Binder variants against a Paenibacillaceae carrier domain-containing protein

The binder covers a patch of helices and connecting loops on a carrier domain-containing protein from Paenibacillaceae, where exposed hydrophobic side chains are bordered by charged ones. It is a helical minibinder of 92 residues.

Target sequence: MSMAAEALTGKVVDIIAGIANRPAAETSAGHSLAEDLGIDSILMLELLARLEEEFGFELEIDDLRPEKLRSVEAVVRFVREKAGS

Starting binder: STRYERRLRRFRRRNALLFAYQAFKIAEKLEDEPDVDELLKKAKEELRKFYEEQLRTQNLSEDQKKILKEVLEEHLELLDRIFEKIKEARNQ

Predicted structure:
């Protein structure tokens, strides 16, 4: 993993942790956004809006499939794909 | 005002994203239903319930209510397209 990819991962984790109102140090890649971090549909919308703004991409309808957004790791991968294109 | 108009456009976009996410979640939950036409009917009922919940739980202006209705209608059409693909997959 490159240094740029590590910085992106850290930034995404920080944003997720902030939305969930918990320390980034206690937020791990395997955490489920809903079950482990308590991110419901309203907080999910806030998270997605923050990611768009922070990483300069525009969400498309097909991006909103639940399997792409279920865990911290899934969101990191999603952001890397959107920001890398 | 121009600021007011920008706020309405942001409201529309945020809700379009929310309704799309909800539509995909509903489709995922209901994909085990045996009859695709009945599945689509149930999915639309669930999305309308979600819409009614948003109306009930948020303090929306008349402009915002109109926008939310349009967003609902657009996403009922999204469900049509999702379920067309499910029907095609089951037939092949």
């Amino acid at each position: 993993m490159s240094m740029a990819a590590e910085a992106l991962t850290g930034k995404v984790v920080d944003i997720i942790a902030g939305i969930a109102n918990r320390p980034a140090a206690e937020t791990s890649a395997g955490h489920s956004l809903a079950e482990d971090l308590g991110i419901d549909s309203i907080l999910m919308l806030e998270l997605l809006a923050r990611l768009e703004e922070e990483f300069g991409f525009e969400l498309e309808i097909d991006d909103l499939r639940p399997e792409k957004l279920r865990s911290v790791e899934a969101v990191v991968r999603f952001v890397r794909e959107k920001a890398g294109s | 005002s121009t600021r007011y108009e920008r706020r309405l456009r942001r409201f529309r976009r945020r809700n379009a994203l929310l309704f799309a996410y909800q539509a995909f979640k509903i489709a995922e939950k209901l994909e085990d239903e045996p009859d695709v036409d009945e599945l689509l009917k149930k999915a639309k009922e669930e999305l309308r319930k979600f819409y009614e919940e948003q109306l009930r739980t948020q303090n929306l202006s008349e402009d915002q209510k109109k926008i939310l209705k349009e967003v609902l209608e657009e996403h009922l059409e999204l469900l049509d397209r999702i379920f067309e693909k499910i029907k095609e997959a089951r037939n092949q």

All structures and binding changes described here are computational predictions, not experimental observations. Each design is made from, and compared with, the best one so far, called the template. Changes are always in the binder.

1. R13→E + Y21→I + F24→Y alters the binder's first helix. R13 forms a salt bridge with target E52 and lies against E58, Y21 covers target M44, L64, P66 and L69, and F24 meets target I61, R65 and P66. The design is predicted to bind worse. It cannot be placed reliably on the target, so its contacts are unknown. An acid facing target E52 and a smaller side chain at 21 are both plausible liabilities.

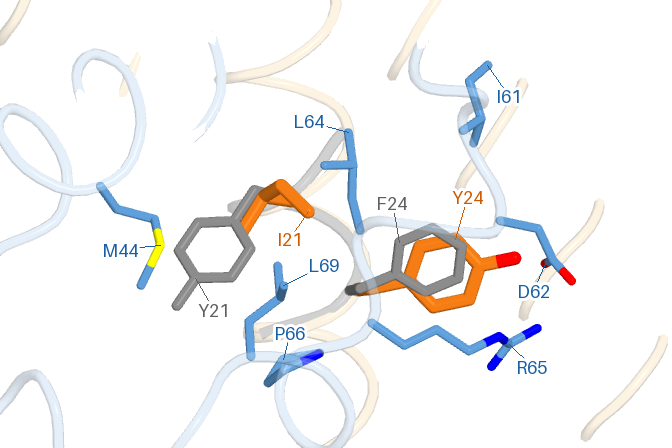
Y21→I and F24→Y, laid onto the template's pose near target M44, I61, L64 and P66, with old side chains gray, new ones orange and target residues blue. Only one of the repeated predictions is pictured each time, with dashes for its possible hydrogen bonds; a bond that most other predictions lack is treated as absent in the text.

2. A20→S adds a hydroxyl to a first-helix alanine that rests against target I61. This is expected to hurt. No dependable complex emerges, but the change stands alone, so the cost is its own. Serine probably gives up water beside the isoleucine without finding a hydrogen-bond partner in return.

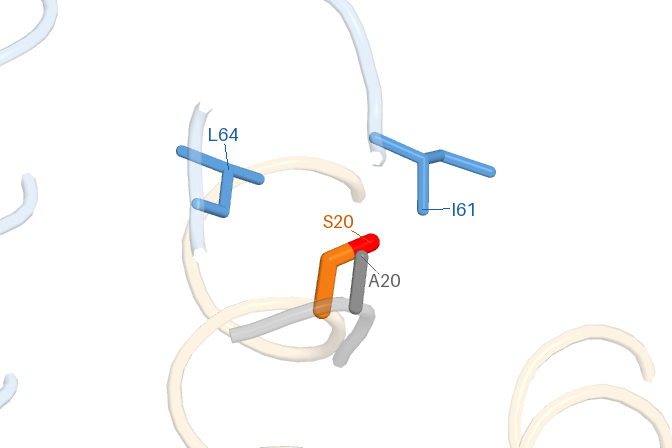
A20→S beside target I61 and L64.

3. R14→W + L18→S + E28→Y spans the first helix. R14 and L18 both touch target L45, L18 also meets target S41, and E28 pairs with target R70 while sitting near the acidic E67. A weaker binder is expected, and the starting design remains the template. The bound arrangement is uncertain, though losing the leucine's hydrophobic surface or the glutamate's charge could account for the result.

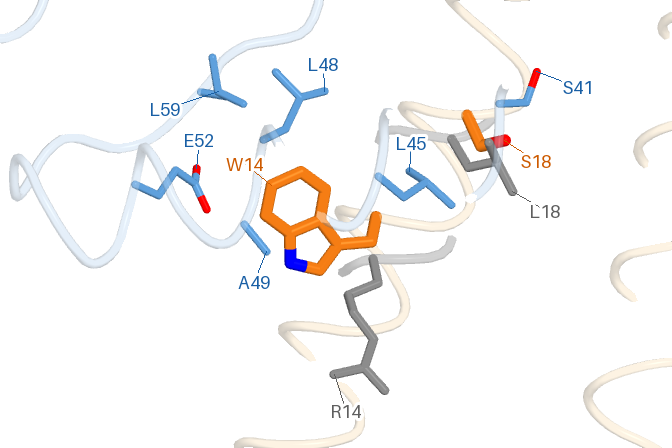
R14→W and L18→S near target S41, L45, L48 and E52.

4. I82→E puts an acid on the third helix, replacing an isoleucine that has no lasting contact with the target. The design is predicted to bind far better and becomes the template. E82 forms a salt bridge with target R65. The first helix also settles differently: L18 reaches target I42, Y21 meets target S41, and Q22 hydrogen-bonds to that serine. Meanwhile Y21 leaves target P66 and L69, and L78 leaves target I61. The new charge pair likely anchors the third helix at the edge of the hydrophobic patch.

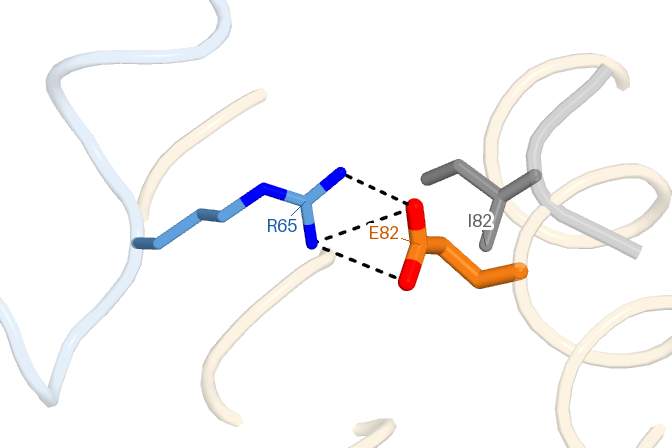
I82→E with target R65.

5. A16→T + Q22→E changes two first-helix residues, of which A16 grazes target I61 and Q22 hydrogen-bonds to target S41. The pair is expected to help, and both changes are carried forward. T16 still only brushes the isoleucine, E22 keeps the hydrogen bond, and L17 loses contact with target L64. A carboxylate may accept the serine's hydrogen bond more strongly than an amide, but neither change is tested alone.

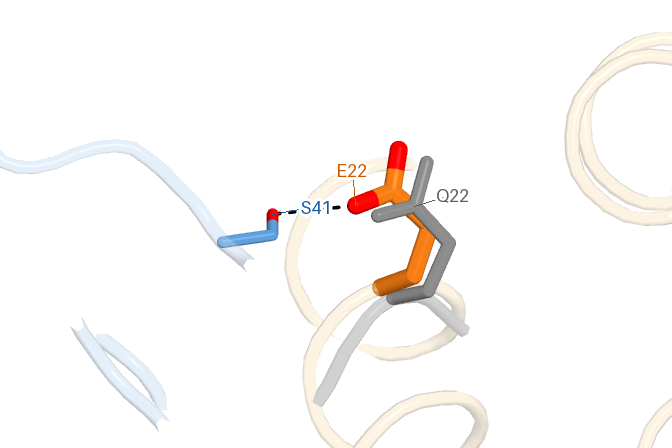
Q22→E with target S41.

6. In L17→V + K25→Y, the old leucine lies on target L45 and L59, while the lysine, further along the first helix, hydrogen-bonds to target S41 and leans on P66. Binding is predicted to be much worse. V17 keeps both partners and adds target L64, but Y25 loses the hydrogen bond and only skims target P66, and A20 parts from target I61. A rigid ring may be unable to serve both of the flexible lysine's roles, and valine, less suited to helices than leucine, may also contribute.

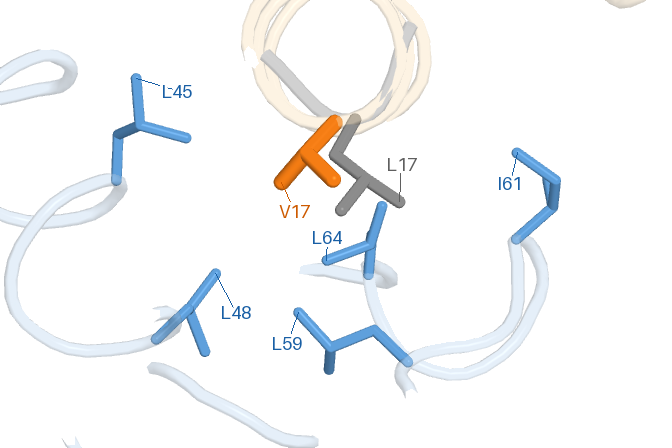
L17→V among target L45, L59, I61 and L64.

7. E22→D + E28→K + K85→Q alters three charged residues. E22 hydrogen-bonds to target S41, E28 lies on target P66 and pairs with R70 near E67, and third-helix K85 sits close to the similarly charged target R65. This is expected to be a much weaker binder. D22 retains the hydrogen bond, K28 keeps only a glancing contact with target P66, and Q85 has no regular partner. Losing the salt bridge to target R70 plausibly outweighs any relief from like-charge repulsion, although the shorter acid at 22 may cost something too.

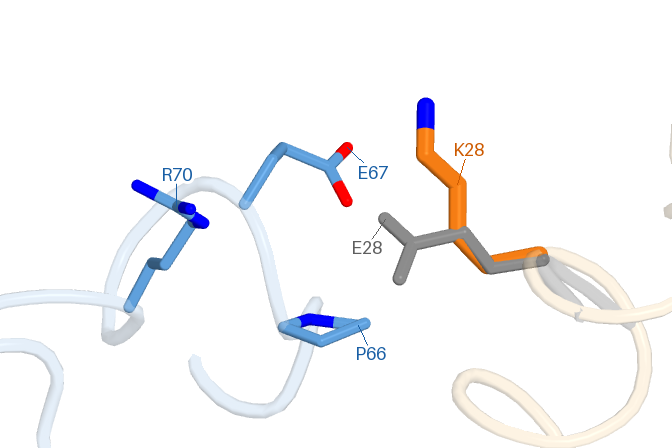
E28→K near target P66, E67 and R70.

8. Y21→W + F24→W + E28→W lines the first helix with tryptophans. In this template Y21 touches target S41, M44, L45, L64 and L69, F24 covers target I61, L64, R65 and P66, and E28 meets target P66 and R70. The changes are expected to hurt badly. The binder finds no convincing placement, perhaps because three bulky indoles cannot fit this surface together, and none can replace the glutamate's charge.

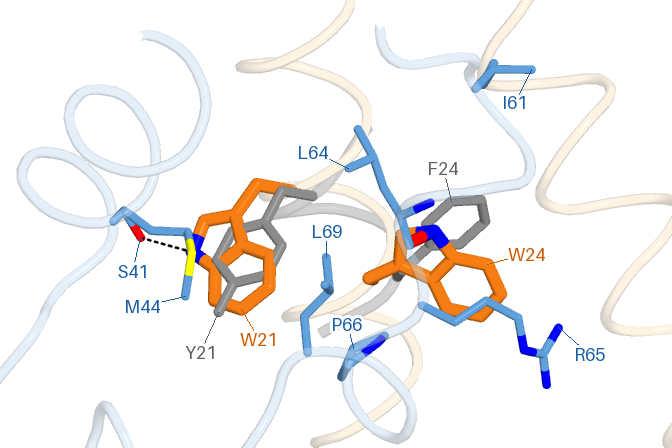
Y21→W and F24→W near target M44, I61, L64 and P66.

9. R13→V + L17→M + K85→E replaces the arginine paired with target E52, the leucine on target L45 and L59, and the lysine near target R65. The design is predicted to bind far worse. Neither V13 nor E85 holds a target contact, so the charge reversal at 85 earns no salt bridge. M17 keeps target L59 but trades L45 for L64. The lost pairing with target E52 and the altered hydrophobic fit are the likely costs.

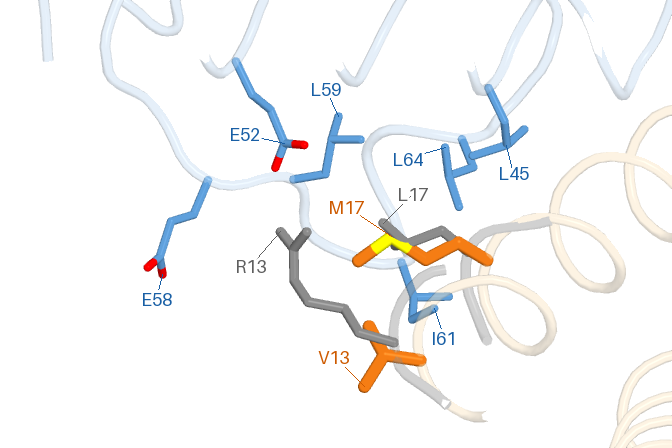
L17→M and R13→V near target L45, E52, L59 and L64.

10. R13→K + E22→I + E28→D changes the residues that form salt bridges with target E52 and R70, plus the glutamate bonded to target S41. A much weaker binder is expected. K13 and D28 preserve both bridges, but D28 no longer lies on target P66. I22 cannot hydrogen-bond through its side chain and hardly reaches target S41, which L18 also leaves. Keeping the charge pairs is apparently insufficient, and side-chain length or a polar partner for the serine probably matters as well.

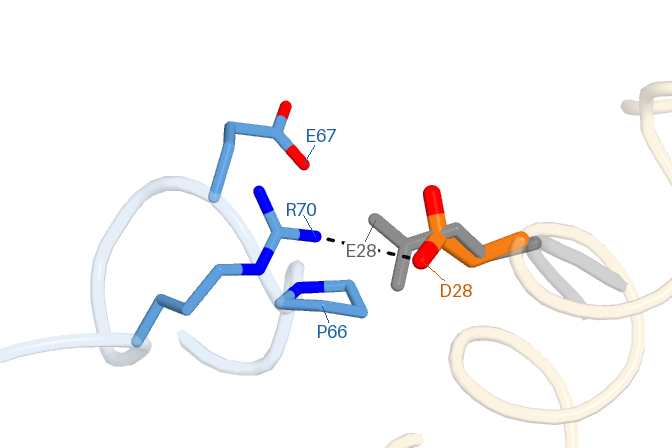
E28→D near target P66, E67 and R70.

11. H75→F replaces a third-helix histidine that makes no persistent contact with the target. The change is expected to hurt. F75 and T16 now both press against target I61, while E28 comes off target P66. Extra bulk beside the isoleucine may tilt the binder, so added hydrophobic contact need not improve the overall fit.

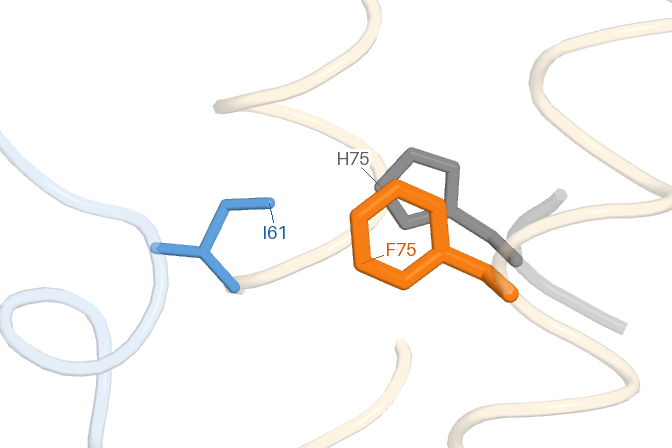
H75→F beside target I61.

12. In R9→E + R13→H + T57→K, only R13 starts with a regular partner, target E52. R9 lies on the first helix and T57 on the second. Predicted binding is worse. H13 hydrogen-bonds to target E52 and touches E58, while K57 forms a salt bridge with target D40, hydrogen-bonds to S41 and lies against I42. However, L18 loses target I42, and both Y21 and E22 lose target S41. The lysine seems to compete with the first helix for that spot, and histidine may be a poor substitute for a full positive charge.

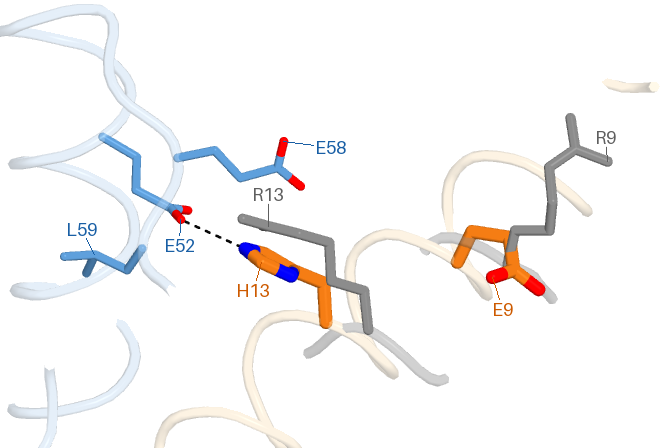
R13→H and R9→E near target E52, E58 and L59.

13. R14→E + L17→Y + E82→L replaces an arginine that brushes target L45, the leucine on target L45 and L59, and the glutamate paired with target R65. This design is predicted to bind much worse, and its position on the target is unresolved. Leucine at 82 cannot make the salt bridge seen in design 4, which is a likely cost, and tyrosine may be too large at 17.

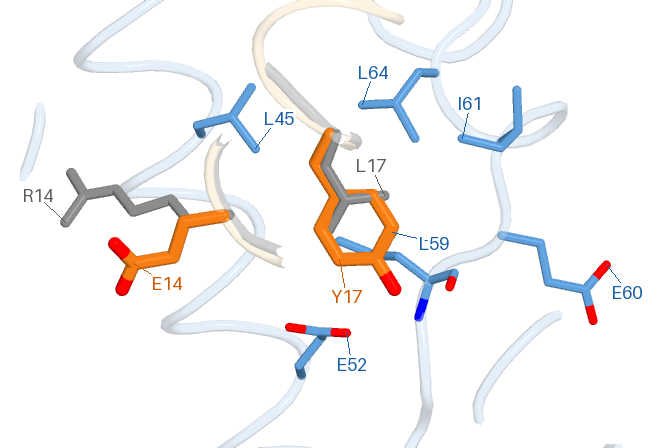
L17→Y and R14→E, laid onto the template's pose near target L45, E52 and L59.

14. F24→L + E28→S shrinks two neighbours on the first helix. F24 spans target I61, L64, R65 and P66, and E28 shares that proline while pairing with target R70. Together the changes are expected to hurt greatly. There is no trustworthy complex to inspect, but the smaller side chains would presumably uncover the proline and leave the target arginine unpaired.

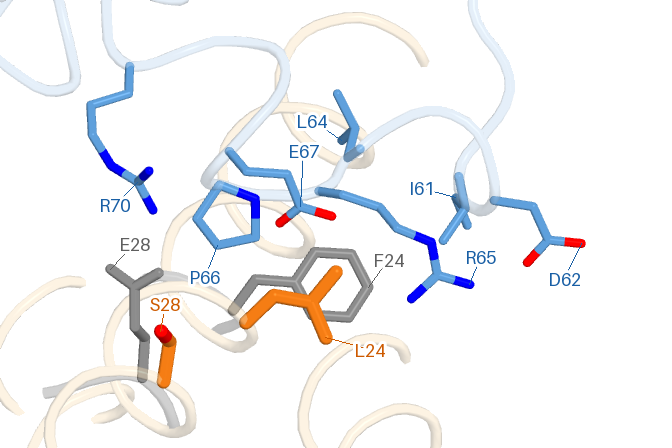
F24→L and E28→S near target I61, R65, P66 and R70.

15. A43→S + T57→K + L76→E changes two second-helix residues and one on the third, none in sustained contact with the target. The result is expected to be a far weaker binder. S43 and E76 stay clear of the interface, and K57 just grazes target S41. L17 gains target L64, but L18 loses target I42, and Y21 and E22 lose target S41. The same losses in design 12 point toward K57, though the polar replacements at 43 and 76 might also disturb the binder's own packing.

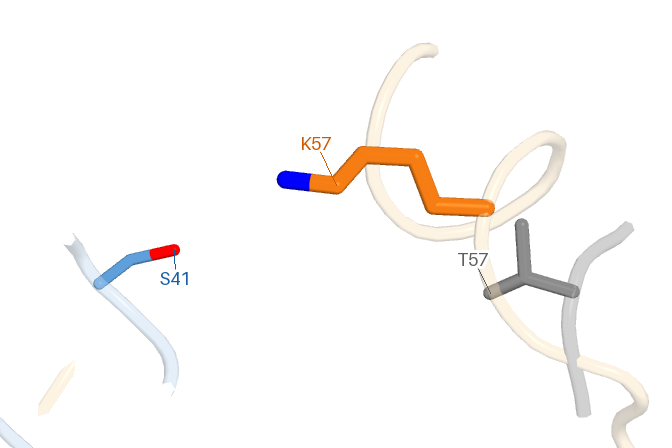
T57→K near target S41.

16. L39→A + H75→K + I86→V changes one second-helix residue and two on the third, again none with a lasting target contact. The design is predicted to bind better and becomes the template. A39 and V86 remain off the interface, and K75 only skims target I61. The contacts do not explain the gain, and no single change can be credited.

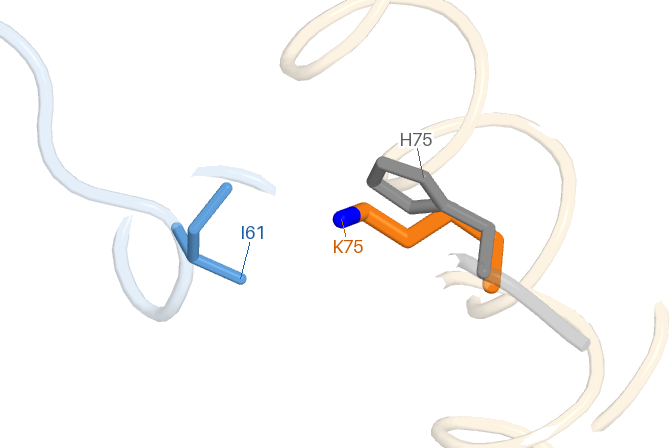
H75→K beside target I61.

Design 16 is the best overall and is predicted to bind far better than the start, with a confidently modelled interface. It carries A16→T + Q22→E + L39→A + H75→K + I82→E + I86→V.

Final binder: STRYERRLRRFRRRNTLLFAYEAFKIAEKLEDEPDVDEALKKAKEELRKFYEEQLRTQNLSEDQKKILKEVLEEKLELLDREFEKVKEARNQ

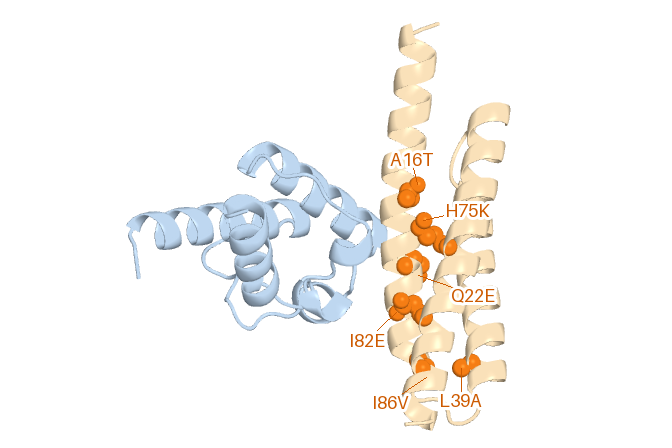
The final complex, with the target pale blue, the binder pale orange and side chains that differ from the start shown as orange spheres.

The predictions favor a first helix that lays a closely fitted hydrophobic face across the target. Leucines at binder positions 17 and 18 cover target I42, L45 and L59, and a small, nonpolar alanine at 20 sits against target I61. The rings of Y21 and F24 spread over the region around target M44, L64 and P66. Of these positions only 20 is tested alone, so the other preferences are inferred from combined changes.

Around that face, the predictions favor matched polar partners: R13 for target E52, E22 and K25 for target S41, E28 for target R70, and E82 for target R65, the last being the best-supported single gain. They disfavor serine at binder position 20 and phenylalanine at 75. They also count against combinations that remove the bordering salt bridges, enlarge or shrink the central rings, or bring in a lysine at 57, where it appears to displace the first helix from target S41 and I42.